# Mutating a minibinder against a Campylobacterales plasmid stabilization protein

The target is a plasmid stabilization protein from Campylobacterales, and the sequence used here may be a single domain of it.

Target sequence: MLYKLIVQKKVMKFINKRTPKDKQNIDTKLKLLKSNPYPNNSLDIKKLTHSPFYRPRINNYRFIYEIIDEELVILMVDGDNRGDVY

The binding site lies largely on β-strands, whose hydrophobic side chains are bordered by charged and polar residues. The binder is an 88-residue miniprotein that meets this surface with its first two helices.

Starting binder: MEELLMQILSVGARALVRNIKNPKRLRELLDRLNEIFDEHKRRFAAAPEGEKAAVLNELIDRYKGELKRAGVPESAYERDFAAIRRAI

Modelled complex:
Amino acid sequence: MLYKLIVQKKVMKFINKRTPKDKQNIDTKLKLLKSNPYPNNSLDIKKLTHSPFYRPRINNYRFIYEIIDEELVILMVDGDNRGDVY
Amino acid sequence: MEELLMQILSVGARALVRNIKNPKRLRELLDRLNEIFDEHKRRFAAAPEGEKAAVLNELIDRYKGELKRAGVPESAYERDFAAIRRAI
């Protein structure tokens, strides 16, 4: 099953400011999310308490996304360096 | 009260994803909600404690306005926003 990844503008801007090496690694990890956005052995993903959001850790970056299963959508709403994301 | 900011974002974004099928239009609408969110998040952080509830209620009002203009049915968001208002 393959989810559609929608990345909000501010998150895309954050990714675009990364080095080419980091952008490539982020892309690789985002492809893994599209195959399985739930916590699994392939990515360090944490469900945030009291919220519908998940936090995968990709290198030193922490992204925040929500899963809308019936639409097969992952909506990525935030991303920053470790400790700076909500 | 900061958790309520994220809940408002989620309700708005989910309502759009579920109801707007054109990918370009959906991205434009999500970007607009995100701009509104960022503005209110800044105001929330800067607001005195006694004014934070008003910022959250305004964010809900702004989101409902955008969803209505986009053609999203009220049933997609009204119950959820009402629940958040009660928690404010």

In the starting complex, binder helix 1 runs from target Y86 and F53 past E66 toward I68, E70, E71 and V73. Helix 2 lies along target V7 to K10 and touches L75. All structures and binding effects described here come from computational prediction, not from laboratory measurement.

Mutations are always in the binder. Each variant is made from, and compared with, the best design so far, called the parent.

## Variant 1: S10M

S10M is likely to be strongly detrimental to binding the target. In the parent, this helix 1 serine rests against target F53 and hydrogen-bonds to target E66. Methionine is longer and cannot donate that bond, so crowding or the missing hydroxyl could be responsible. The variant has no reliable predicted placement on the target, leaving both ideas unconfirmed. The serine stays.

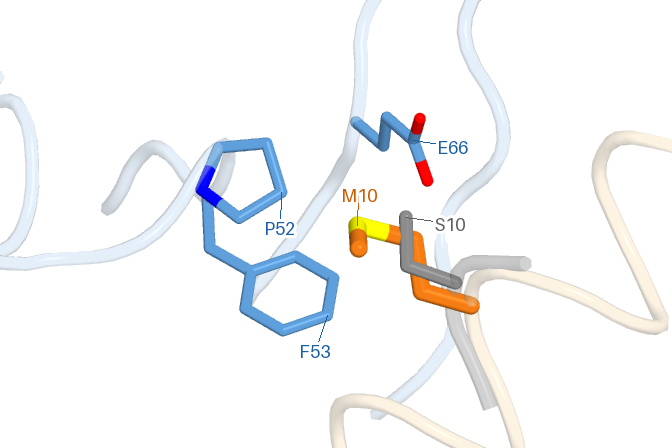
S10M beside target P52, F53 and E66, with the old side chain in gray, the new one in orange and target residues in blue. These views use one predicted model apiece and draw its polar contacts as dashes; only those that persist from model to model count as bonds in the text.

## Variant 2: L30A/N34D

One would expect the L30A/N34D variant to bind much more weakly than the parent. On the parent's helix 2, L30 contacts target L75, and N34 lies against target Q8 and K10. The variant cannot be placed with confidence. Alanine removes much of a hydrophobic side chain and aspartate adds a charge, but since they arrive together, neither can be singled out. Both are dropped.

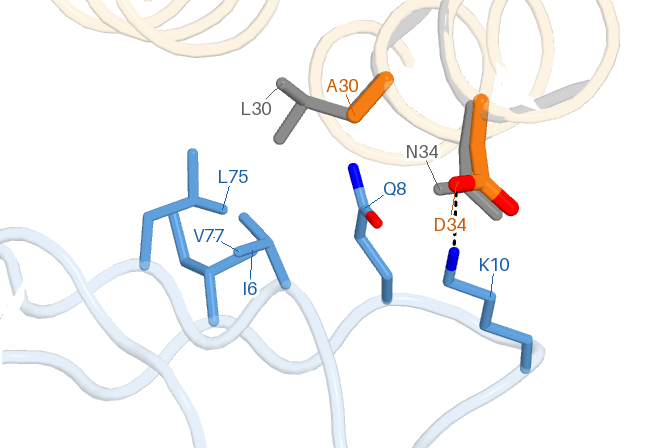
L30A/N34D with target I6, Q8, K10, L75 and V77.

## Variant 3: E2Y

Per the model, binding after E2Y moves neither up nor down appreciably. The glutamate at the beginning of helix 1 touches target Y86, and so does the tyrosine that replaces it. An aromatic ring apparently adds little at this edge of the interface, and the parent is retained.

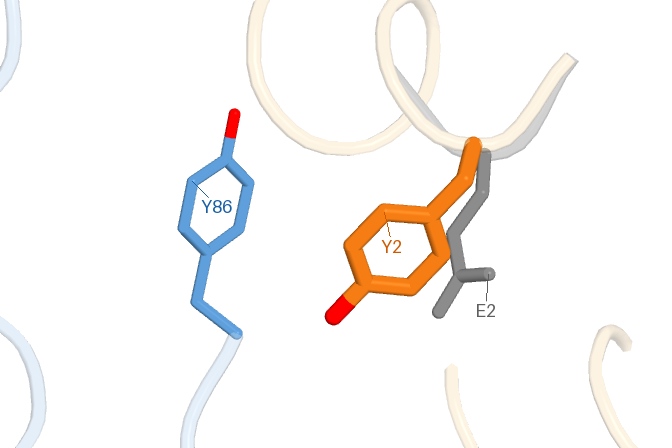
E2Y next to target Y86.

## Variant 4: R14W

The predicted effect of R14W on binding is strongly negative. From helix 1, the parent's arginine lies against target E66 and I68, forms a salt bridge with E66, and hydrogen-bonds to the backbone of target I67. No dependable complex emerges with tryptophan. A rigid, uncharged ring probably cannot substitute for arginine's flexible reach and positive charge on this acidic stretch. The arginine is kept.

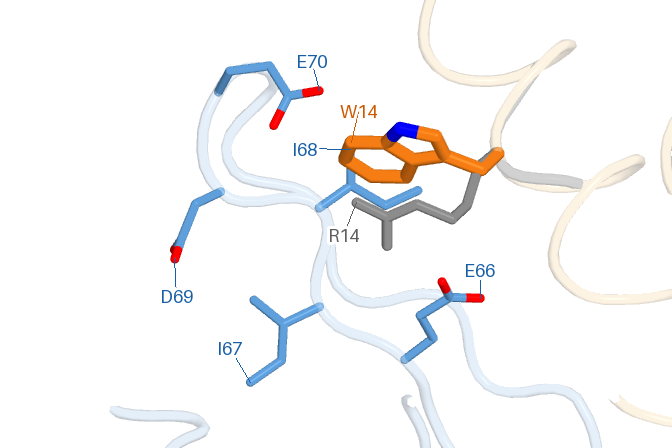
R14W, with the variant overlaid on the parent's pose, near target E66, I67, I68, D69 and E70.

## Variant 5: V17M

Carrying V17M, the modelled complex appears far less stable than the parent. The helix 1 valine nestles among target I68, E71 and V73, whereas the methionine variant has no well-defined position on the target. Methionine is also hydrophobic, which suggests that its longer, unbranched shape is the problem. The mutation is discarded.

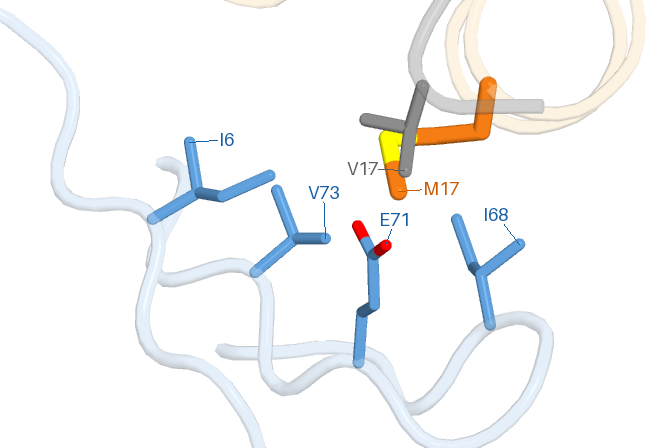
V17M among target I6, I68, E71 and V73.

## Variant 6: E3D

E3D is likely neutral for binding the target. Either acidic side chain, near the start of helix 1, only grazes target H50, so shortening it probably changes little. The neighboring contact between binder E2 and target Y86 disappears without an evident cost. The starting design remains the parent.

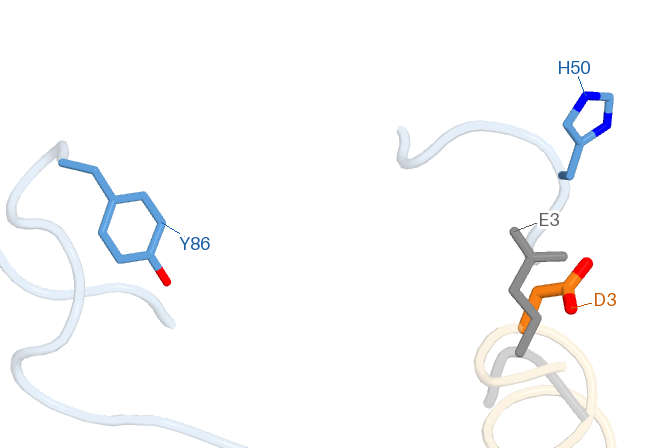
E3D with target H50 and Y86.

## Variant 7: P23E/D31E

One would expect the P23E/D31E variant to bind more tightly than the parent. Both positions are on helix 2. Where proline hardly reaches target K4, the new E23 forms a salt bridge with it. Binder E31 preserves the aspartate's packing and backbone hydrogen bond with target K9, and its longer side chain also reaches target Q8. Elsewhere, binder R27 gains contact with target I6.

Charge pairing and extra reach are both plausible contributors, though their shares cannot be separated. The pair is carried forward in the new parent.

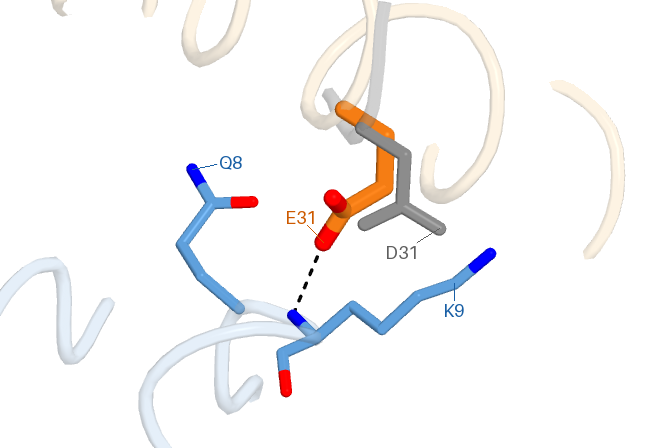
D31E beside target Q8 and K9.

## Variant 8: V17H

Per the model, binding after V17H moves sharply downward. The valine's fit against target I68, E71 and V73 gives way to a complex too uncertain to interpret. Histidine is both bulkier and more polar, and either property could suit this largely hydrophobic spot poorly. The parent is unchanged.

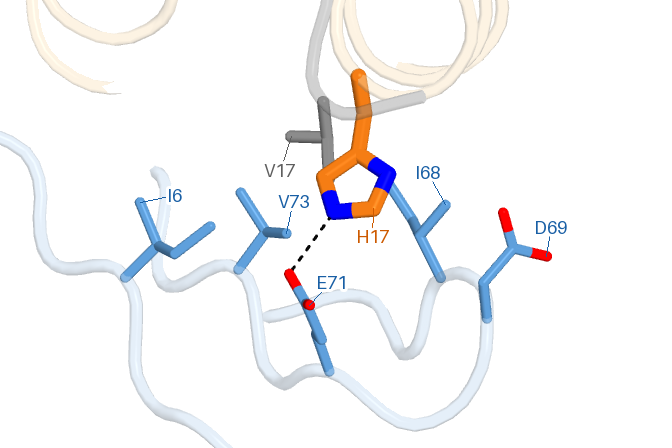
V17H with target I6, I68, D69, E71 and V73.

## Variant 9: M6L

The computed effect of M6L on binding is neutral. On helix 1, leucine keeps the methionine's contacts with target F53 and Y86 and adds target S51, while binder Q7 gains a hydrogen bond to the backbone of target H50. Either hydrophobic side chain seems adequate, and additional contacts need not mean a better prediction. M6L is not adopted.

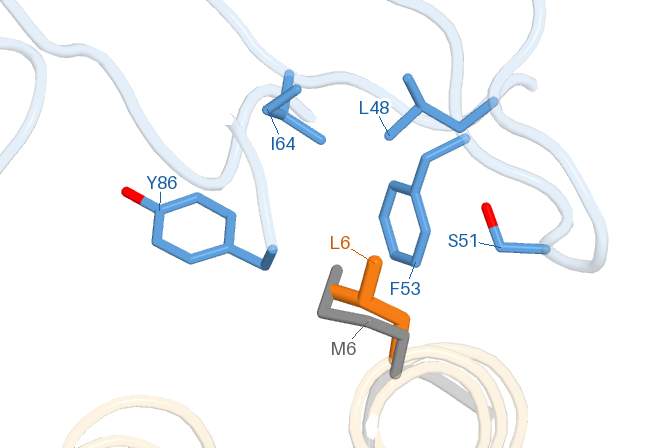
M6L among target L48, S51, F53, I64 and Y86.

## Variant 10: N34H

Carrying N34H, the modelled complex appears about as stable as the parent. This helix 2 position still touches target Q8 but trades target K10 for V77. Meanwhile, binder M6 loses contact with target Y86, and binder E31 with target Q8. The gains and losses may roughly cancel, and the histidine is not carried forward.

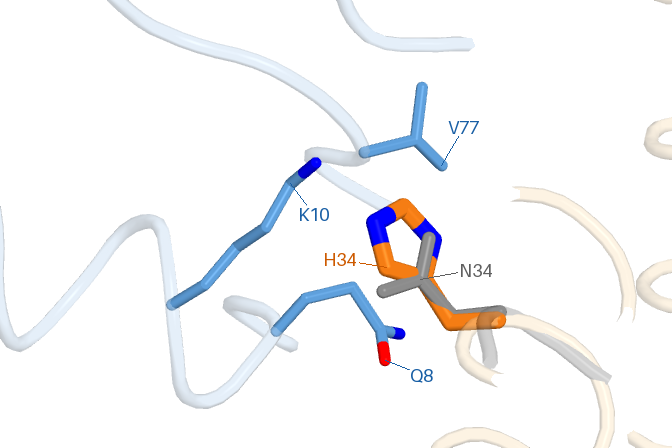
N34H near target Q8, K10 and V77.

## Variant 11: A13N

A13N is predicted to be beneficial for binding the target. The alanine in helix 1 only brushes target L75. Asparagine packs against that leucine and also hydrogen-bonds to target E66, suggesting that it fills spare room while giving the carboxylate a suitable partner. Elsewhere, binder Q7 gains a hydrogen bond to the backbone of target H50, and binder R14 stops packing against target E66 but retains the salt bridge. This variant becomes the parent.

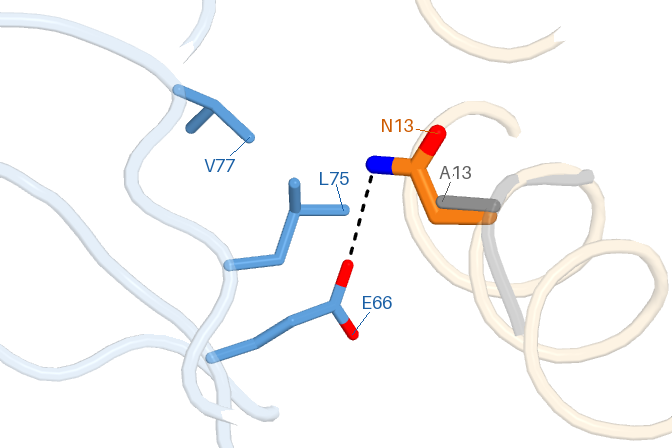
A13N with target E66, L75 and V77.

## Variant 12: V17I/E31D

One would expect the V17I/E31D variant to bind about as tightly as the parent. Isoleucine keeps the valine's contacts and extends to target L75. Returning to aspartate at binder position 31 preserves the interactions with target K9 but gives up target Q8, while binder D38 gains packing against target K10. From this variant alone, the mutations could be individually neutral or could offset each other. Neither is kept.

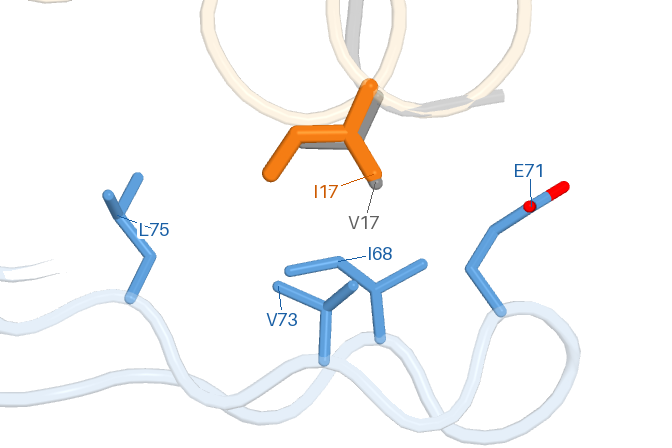
V17I beside target I68, E71, V73 and L75.

## Variant 13: N34L

Per the model, binding after N34L moves upward. In this parent, the helix 2 asparagine touches only target Q8, whereas leucine lies against both Q8 and K10. Glutamine and lysine have polar tips but hydrocarbon stems, which a leucine can cover. Leucine also favors helices more than asparagine or histidine does, and that may contribute. N34L joins the parent.

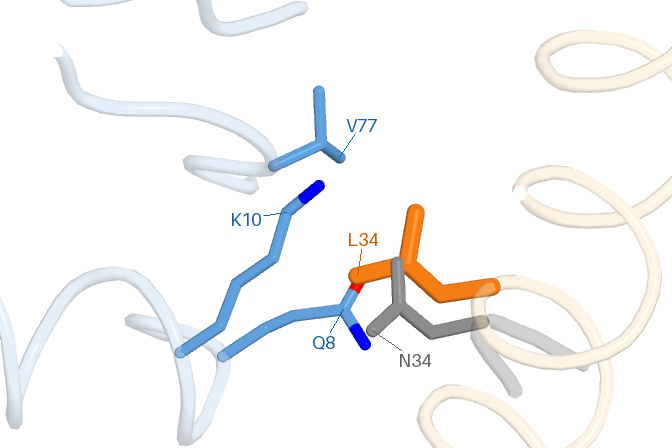
N34L near target Q8, K10 and V77.

## Variant 14: V17N

The predicted effect of V17N on binding is negative. Asparagine holds on to target I68 but loses the valine's contacts with target E71 and V73. The two side chains are similar in size, so polarity and shape are likelier explanations than bulk. The valine remains.

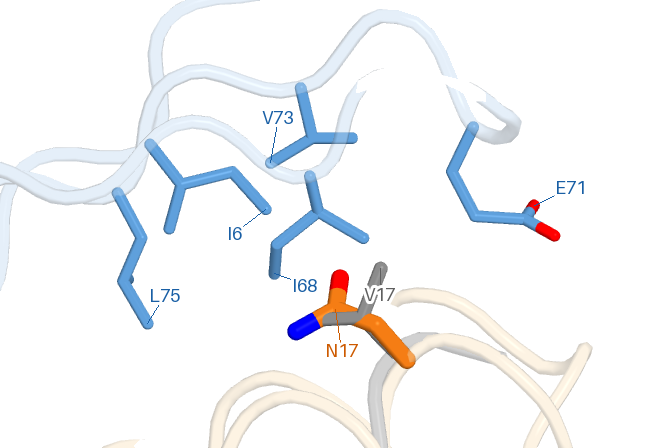
V17N among target I6, I68, E71, V73 and L75.

## Variant 15: V17I

Carrying V17I alone, the modelled complex appears about as stable as the parent. Isoleucine again contacts target I68, E71 and V73 and adds L75, without a clear benefit. Like valine, and unlike methionine, histidine or asparagine, it is both hydrophobic and β-branched, which may be why it is tolerated. The parent stands.

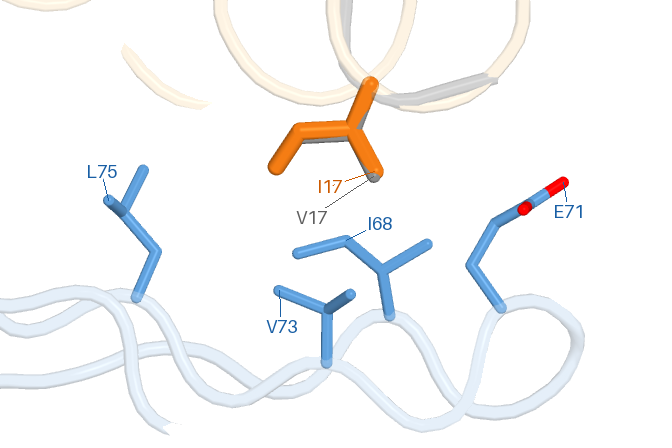
V17I with target I68, E71, V73 and L75.

## Variant 16: S10W

S10W is likely detrimental to binding the target. Tryptophan keeps the serine's contacts with target P52 and F53, but presses against target E66 instead of hydrogen-bonding to it. Binder N13 gains packing against that glutamate, while binder R14 loses its salt bridge to it. Together with S10M, this suggests that a large side chain here disturbs the polar network around target E66. The mutation is not kept.

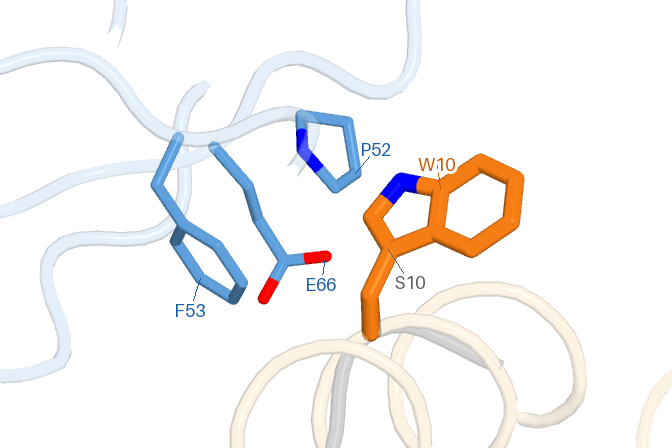
S10W beside target P52, F53 and E66.

## The final design: A13N/P23E/D31E/N34L

The best design overall is variant 13. It is predicted to bind far better than the starting design, and its interface is modelled with confidence.

Final binder: MEELLMQILSVGNRALVRNIKNEKRLRELLERLLEIFDEHKRRFAAAPEGEKAAVLNELIDRYKGELKRAGVPESAYERDFAAIRRAI

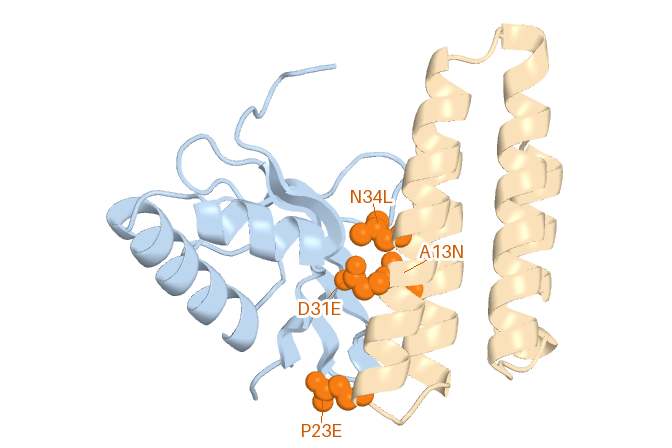
The whole final complex, with the target in pale blue, the binder in pale orange and the side chains that differ from the start as orange spheres.

## What this target wants from a binder

On helix 1, the predictions favor polar partners for target E66: a small hydrogen-bond donor at binder position 10, asparagine at 13 and arginine at 14. Beside them, binder position 17 calls for a β-branched hydrophobic residue, valine or isoleucine, against target I68 and V73. Methionine and leucine serve about equally at binder position 6 against target F53, and the mutations tried at positions 2 and 3 make little difference.

On helix 2, the predictions favor leucine at position 34, against target Q8 and K10, and glutamates at 23 and 31, facing target K4 and Q8/K9 respectively. The glutamates' benefit is seen only as a pair, and aspartate at 31 is tolerated alongside V17I. Binder L30 covers target I6 and L75 in the final complex and seems worth preserving, although it is never mutated alone.

The choices to avoid, according to the predictions, are large side chains at binder position 10, tryptophan in place of R14, long unbranched or polar residues at 17, and the L30A/N34D combination.